# Fitting a minibinder to a helical patch on GntX

How does a small protein cover a greasy surface while accommodating the charges around it? This is the problem posed by our site on the DNA utilization protein GntX from Chitinibacteraceae. Its helices and loops present aromatic and aliphatic side chains alongside positively charged arginines. Burying the nonpolar groups is generally favorable, but burying a charge without a partner is costly.

Target sequence, possibly one domain of the protein: MPQAQGQRCDDCKAHPPAFVHVAAAFSYGGWISALVLAAKNGRWSVCVALAHCAVPRLRLEARPACLVPIPLHAARLRERGYNQSAEIARVWGQALAVPVRAELLQRARDTPHQTGARRQTRRRNLRQAFRAHGDVAGLHIVLVDDVMTTGSTLHAAARCLRQAGAARVDAWVLARTL

Starting binder, 74 residues: SDDDKKELKKFEEELEKLLKAGGGSEEAWEKVQKLFDRFVEFLKRGEPSEDIDEEIEKILKFFARFVKKYKKRR

Co-folded model of the target and the binder:
Amino acid sequence: MPQAQGQRCDDCKAHPPAFVHVAAAFSYGGWISALVLAAKNGRWSVCVALAHCAVPRLRLEARPACLVPIPLHAARLRERGYNQSAEIARVWGQALAVPVRAELLQRARDTPHQTGARRQTRRRNLRQAFRAHGDVAGLHIVLVDDVMTTGSTLHAAARCLRQAGAARVDAWVLARTL
Amino acid sequence: SDDDKKELKKFEEELEKLLKAGGGSEEAWEKVQKLFDRFVEFLKRGEPSEDIDEEIEKILKFFARFVKKYKKRR
């Protein structure tokens, strides 16, 4: 269970934020970062073991309707052989009796990145990084990922699901930077 | 380092002792959780190296088996 404070909702009345409350099982650094890297480089058993070890640190105040792993780009999936976030979600879904609905969130097609792209163009590309699929209206969704650094990927995914009608989007990750 | 390997062996020994004592009680589970927290602190301070890589992975998998076993019984 995250002891990290959730995002404030003082501004929710006027302009509901596409906020994600994020819980992390571990701090990213030292051997934790090496283990996460090993998982990214195809060591599936390390990924599964980390996900199991994270379970007691996950504390639910409310049971979400489903877990949705962050989808991996097709090129990275071919290189890596599997999606770490999907494996983590599978382990957590089984341990917590929460369905995994990977189909609800997809990567949009890659938009060619122009050389020297301006900051505004980068932000537009991030806004279009994901597409919601299926019926997400009214759901409490938890996004699953292995590492959160800046949070930009999780924010883009959460925004996409909120715009599609999700009632609440949170995130659980194996590790985050401080 | 040789000191890191010795400390890892102590984690393994403590974990095996808890396995032999039986894993069904809430007291045993609390001890495993505390041991895991100590292991995580060790991991946060250590530098990755090939000479202790396999030992770290072995211990991590031991902890994973405890967590699976305990959650299954609940």

All structures and outcomes here are model-based predictions, and none has been tested in an experiment.

The binder meets the target through its second and third helices and the adjoining loops. Each design makes replacements in the best binder so far, called the reference, and is compared with it. Replacements always refer to binder residues.

## Design 1: P48L and I56F

Is the binder predicted to be worse than the reference after P48L and I56F?

Result: Yes, it is predicted to bind worse. In the reference, loop residue P48 rests on target G30, W31 and A34, while I56 in helix 3 meets target W31 and L35. The variant has no reliable placement on the target. Leucine may loosen the loop, or phenylalanine may crowd the interface; the pair cannot tell us which.

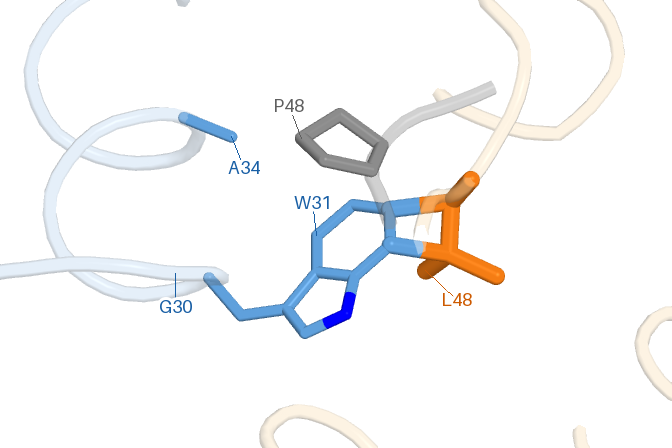
P48L beside target G30, W31 and A34, with the old side chain in gray, the new one in orange and target residues in blue. These views use one predicted model apiece and draw its polar contacts as dashes; a bond that most other predictions lack is treated as absent in the text.

## Design 2: D37Y

Is D37Y a gain or a loss for predicted binding?

Result: Seemingly a loss. D37 in helix 2 forms a salt bridge with target R57, and with tyrosine there the model cannot settle on a bound arrangement. The missing negative charge could matter, as could the bulk of the new ring.

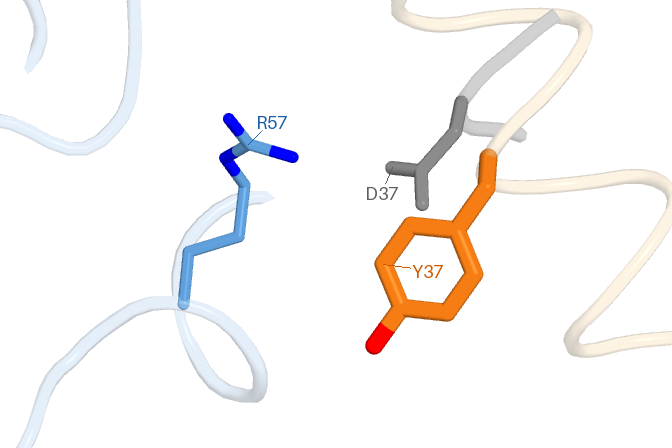
D37Y beside target R57.

## Design 3: E47Y and L60M

Claim: E47Y with L60M improves predicted binding over the reference. Agree or disagree?

Result: Disagree; predicted binding is worse. Loop residue E47 has a backbone hydrogen bond to target W31, and L60 in helix 3 nestles among target L35, A49, L50 and C53. The new contacts are unknown because the docking is uncertain. Flexible methionine may fill that hollow less well than leucine, though the tyrosine could also be responsible.

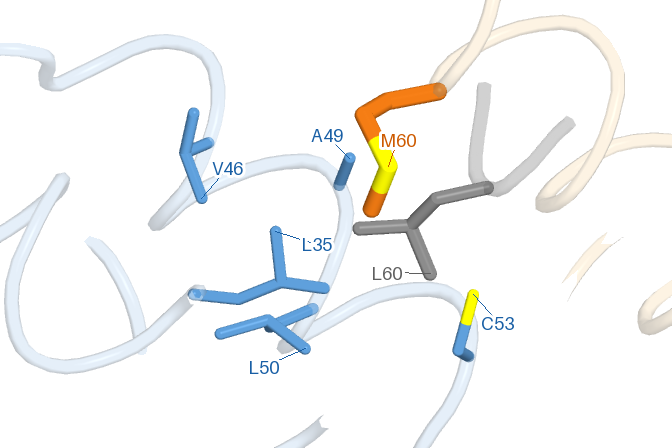
L60M among target L35, V46, A49, L50 and C53.

## Design 4: G46V and I56Y

Would G46V with I56Y be expected to bind more weakly than the reference, or more strongly?

Result: More weakly, most likely. G46 in the loop only grazes target G30 and W31, and no dependable complex emerges for the variant. Valine restricts a flexible backbone, while tyrosine puts a large ring where I56 meets target W31 and L35. Both aromatic replacements at 56 accompany losses, hinting at limited room, but neither comes alone.

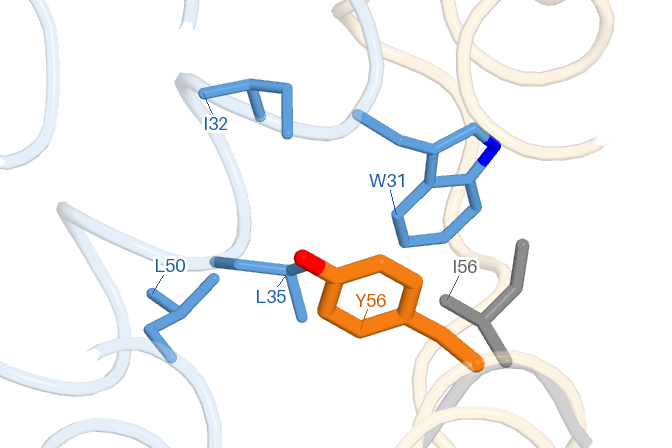
I56Y, laid onto the earlier design's pose, with target W31, I32, L35 and L50.

## Design 5: I52L

Does I52L leave the binder worse than the reference in the prediction?

Result: No, it is predicted to bind better. Both the old isoleucine and the new leucine in helix 3 lie against target W31, and the backbone hydrogen bond from binder E47 to that residue disappears. These contacts do not explain the gain. Leucine generally suits helices better, which may help. I52L is carried forward into the new reference.

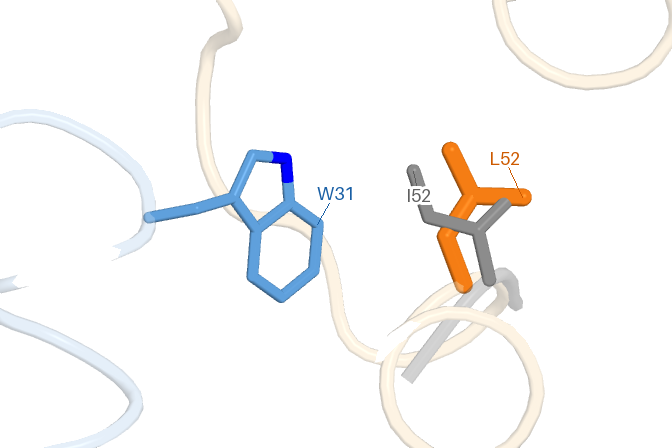
I52L beside target W31.

## Design 6: E57K

In the model, is E57K a gain or a loss for binding?

Result: Seemingly a large loss. E57 in helix 3 makes a salt bridge with target R43 and leans on target V46. With lysine, no convincing bound structure is found. Reversing the charge probably turns an attraction to the arginine into a repulsion.

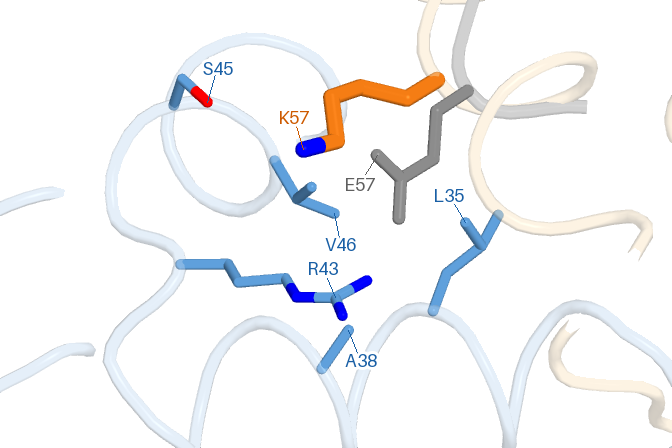
E57K with target L35, A38, R43, S45 and V46.

## Design 7: E47W and L60V

Claim: E47W with L60V is computed to bind better than the reference. Agree or disagree?

Result: Disagree; it is computed to bind far worse. E47 now only brushes target W31, while L60 still sits among target L35, A49, L50 and C53. The variant's position is unresolved. Valine is shorter than leucine and could leave a cavity, but the bulky tryptophan in the loop may contribute too.

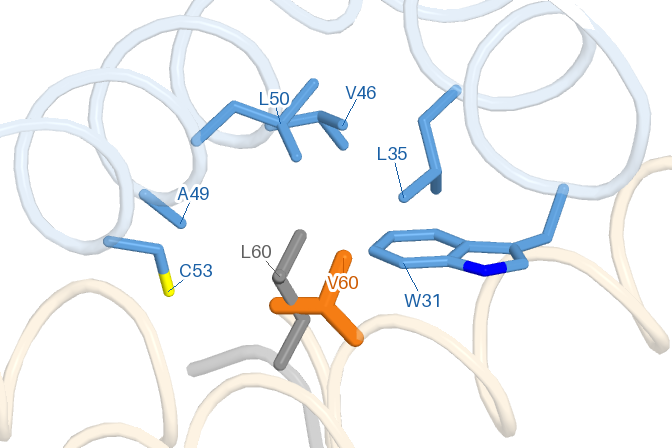
L60V among target W31, L35, V46, A49, L50 and C53.

## Design 8: K5I and L43V

Should we expect weaker or stronger binding than the reference from K5I with L43V?

Result: Much weaker, most likely. K5 in helix 1 has no lasting contact with the target. L43 in helix 2 lies against target W31, and their backbones share a hydrogen bond. The model cannot place the variant reliably. Valine branches close to the backbone and might disturb that pairing, although an effect of K5I on the fold cannot be excluded.

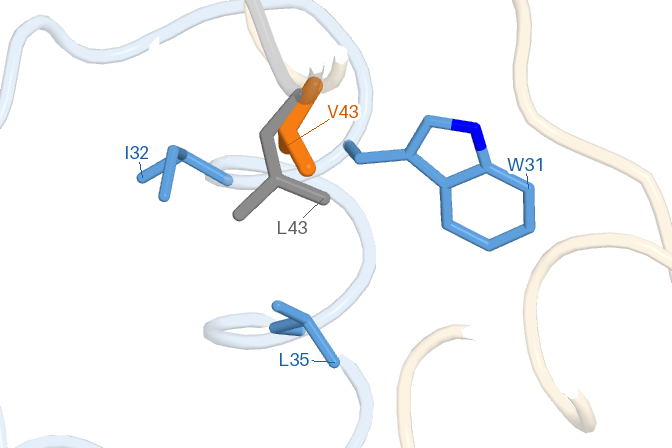
L43V, laid onto the earlier design's pose, with target W31, I32 and L35.

## Design 9: D53S and E57D

Is the binder modelled as worse than the reference after D53S and E57D?

Result: Yes, modelled binding is worse. In helix 3, D53 touches target W31 and E57 pairs with target R43. The variant yields no trustworthy complex. Aspartate keeps the charge but is one carbon shorter, so it may struggle to reach the arginine. Serine may separately give up contact with the tryptophan.

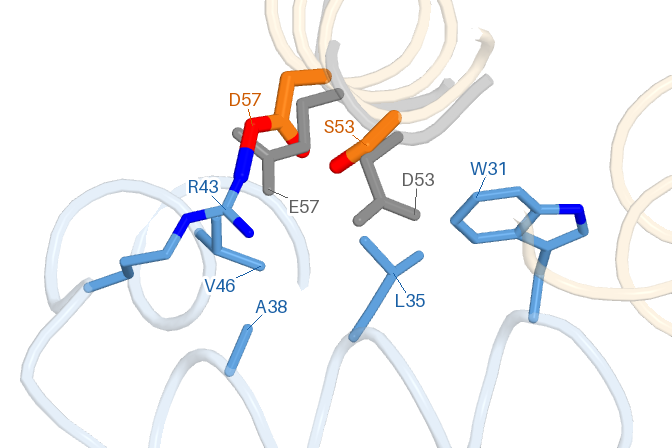
E57D and D53S with target W31, L35, A38, R43 and V46.

## Design 10: F36R and E57P

Do F36R and E57P amount to a predicted gain or loss for binding?

Result: Apparently a heavy loss. F36 in helix 2 lies against target F26, C53 and R57, and binder E57 supplies the bridge to target R43. The bound arrangement becomes uncertain. Either replacement could suffice: arginine brings positive charge near target R57, while proline removes the acid and tends to break a helix.

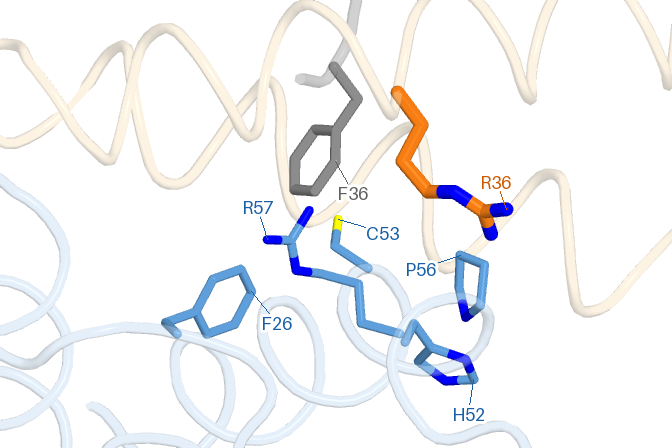
F36R with target F26, H52, C53, P56 and R57.

## Design 11: E57M

Claim: E57M makes a better predicted binder than the reference. Agree or disagree?

Result: Disagree; predicted binding is far worse. Methionine could in principle touch target V46 as glutamate does, but it cannot form the salt bridge with target R43, and no credible docking results. Taken with the lysine, aspartate and proline variants, this suggests that position 57 needs both negative charge and reach.

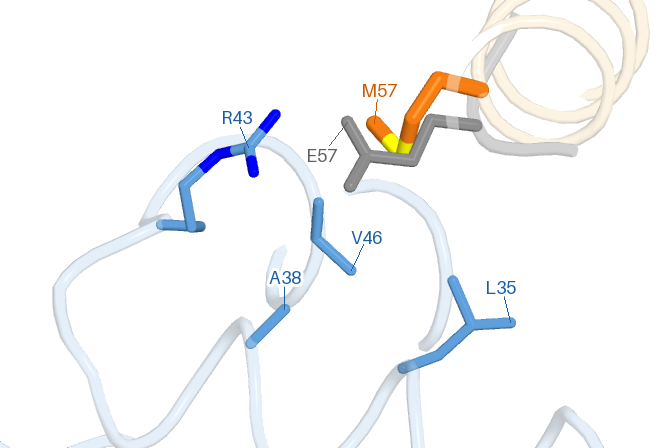
E57M, laid onto the earlier design's pose, with target L35, A38, R43 and V46.

## Design 12: F36Y and K61F

Would F36Y with K61F be predicted to bind more weakly or more strongly than the reference?

Result: Much more strongly, most likely. Y36 adds a hydrogen bond to the backbone of target C53 and rests on target C53 and P56, moving away from the contacts F36 makes with target F26 and R57. In helix 3, F61 gives up lysine's hydrogen bond to target S45 but spreads across target S45, V46 and A49. Binder L43 also picks up contact with target L35.

The new hydrogen bond and the wider nonpolar cover are both plausible causes, and their shares cannot be separated. The salt bridge from binder D37 to target R57 is lost, so it appears dispensable here. Both replacements join the reference.

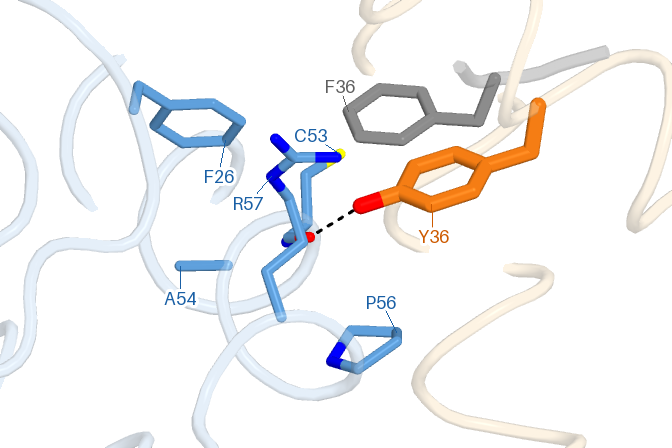
F36Y with target F26, C53, A54, P56 and R57.

## Design 13: L43F and K71M

After L43F and K71M, is predicted binding worse than for the reference?

Result: Yes, far worse. F43 keeps leucine's contacts with target W31, I32 and L35 and the backbone hydrogen bond with target W31, but loses one that the reference makes with target I32. In the binder's tail, position 71 shifts from target A95 to target V55. The larger ring may strain the backbone pairing, though these modest changes do not clearly explain so large a drop.

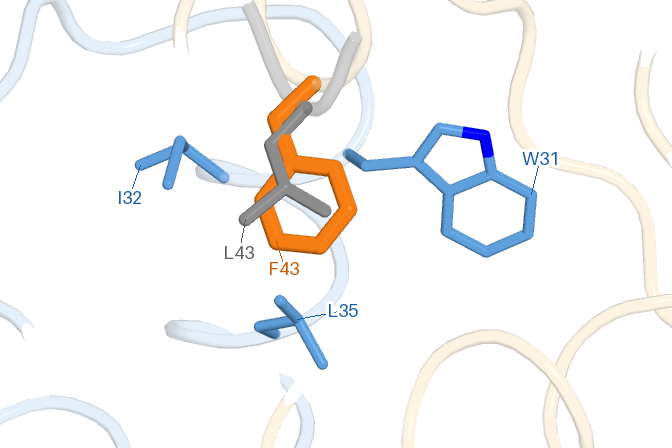
L43F with target W31, I32 and L35.

## Design 14: I56L and K71N

Does the model make I56L with K71N a gain or a loss for binding?

Result: Seemingly a loss. L56 touches target W31 and L35 just as isoleucine does. N71 only skims target V55 and A95, whereas lysine rests on the latter. Elsewhere, binder L43 loses target L35 and binder D53 loses target W31. The interface appears looser, and either replacement could be the cause.

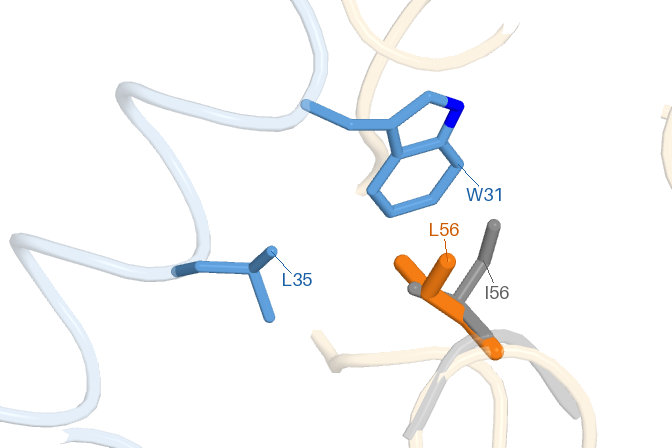
I56L with target W31 and L35.

## Design 15: I56V and K71Y

Claim: I56V with K71Y is expected to bind better than the reference. Agree or disagree?

Result: Agree, it is expected to bind better. The smaller V56 keeps target W31 but no longer reaches target L35, which binder L43 also loses. Y71 leaves target A95 and lies across target V55 and P56. A ring covering this nonpolar patch could outweigh the lost contacts, or valine may simply fit more easily. Both replacements are carried forward.

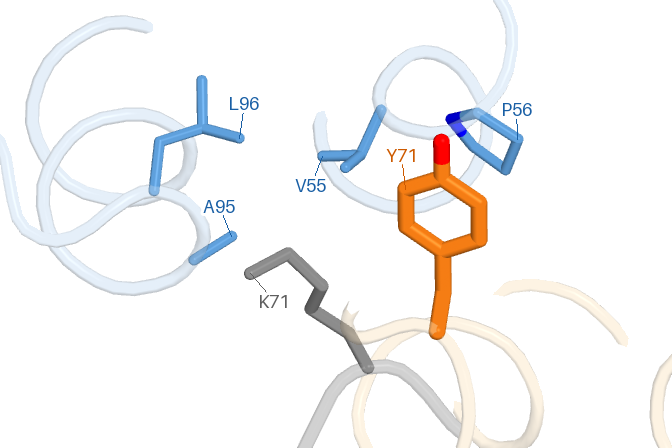
K71Y with target V55, P56, A95 and L96.

## Design 16: F42T and P48D

Is binding with F42T and P48D expected to be weaker or stronger than for the reference?

Result: Far weaker, most likely. F42 in helix 2 and P48 in the loop both touch target W31, and P48 also covers target G30 and A34. The variant finds no dependable position. Both replacements put polar groups in place of nonpolar ones, so together they probably strip cover from the tryptophan.

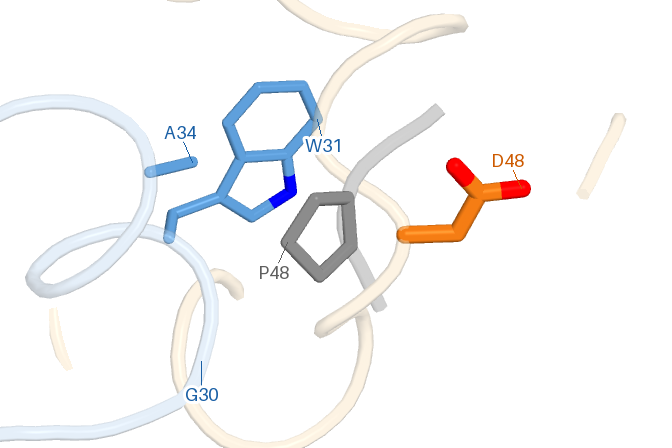
P48D, laid onto the earlier design's pose, with target G30, W31 and A34.

## Design 17: G46V

Is the binder computed to be worse than the reference with G46V alone?

Result: Yes, computed binding is worse. Glycine grazes target G30 and W31, and valine grazes only the latter. Elsewhere, binder Y36 loses target P56, binder F42 loses target W31, and binder A64 loses target H52. These scattered changes suggest that glycine permits a loop shape that seats the helices well, which would also fit design 4.

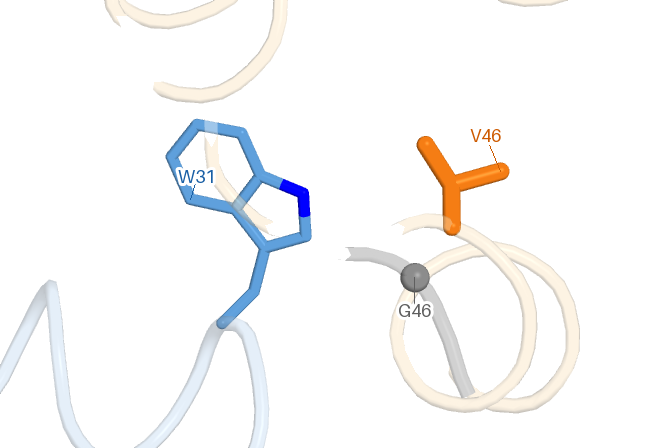
G46V beside target W31.

## Design 18: A21K and Y36L

Are A21K and Y36L together a gain or a loss for predicted binding?

Result: Seemingly a large loss. A21 in helix 1 makes no persistent target contact. Y36 hydrogen-bonds to the backbone of target C53 and, in this reference, touches target C53, P56 and R57. The variant cannot be docked with any certainty. Leucine lacks both ring and hydroxyl, making it the likelier cause, although A21K is not tested separately.

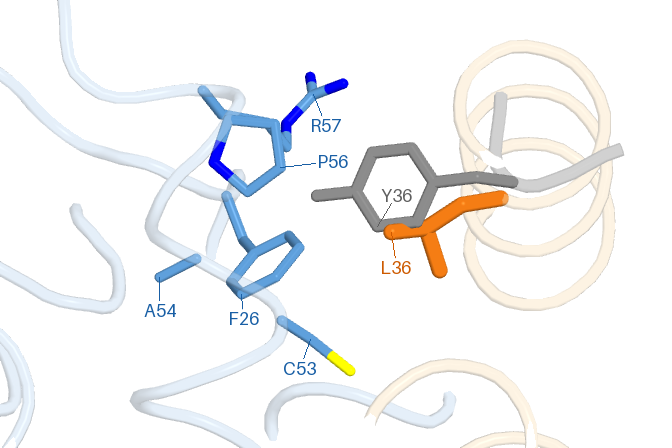
Y36L, laid onto the earlier design's pose, with target F26, C53, A54, P56 and R57.

## What the predictions favor at this site

The best binder overall is design 15, which carries F36Y, I52L, I56V, K61F and K71Y. It is predicted to bind far better than the starting binder, with a confidently modelled interface.

Final sequence: SDDDKKELKKFEEELEKLLKAGGGSEEAWEKVQKLYDRFVEFLKRGEPSEDLDEEVEKILFFFARFVKKYYKRR

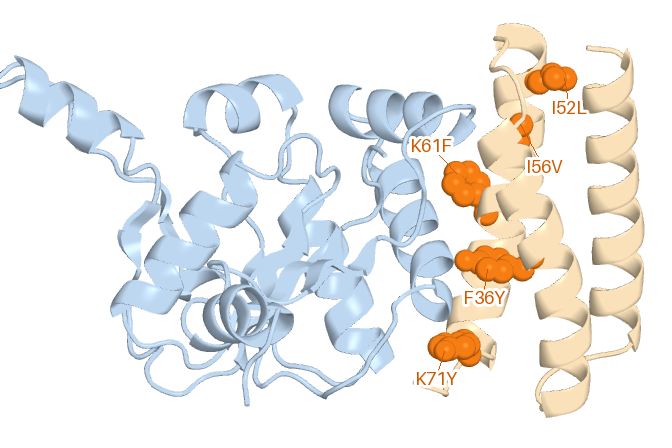
The final complex, with the target in pale blue, the binder in pale orange and side chains that differ from the start as orange spheres.

The predictions favor close, mostly nonpolar cover for target W31, supplied by binder F42, L43, P48, L52 and V56, with L43 also pairing backbone to backbone. Leucine at 52 and a flexible glycine at 46 are each supported by a single replacement.

Along the neighboring surface, they favor leucine at binder position 60, among target L35, A49, L50 and C53, and aromatic rings at 36, 61 and 71. Binder Y36 offers a hydroxyl to the backbone of target C53, F61 covers target V46 and A49, and Y71 covers target V55 and P56. These rings arrive in paired replacements, so their individual value remains an inference.

The clearest predicted charge requirement is glutamate at binder position 57, facing target R43. The models argue against neutralizing or reversing that charge, and against tyrosine at 37 or valine at 46. More tentatively, they disfavor shortening the acid at 57, large rings at 43, 47 or 56, polar groups at 42 and 48, and giving up leucine at 60 or the aromatic ring at 36.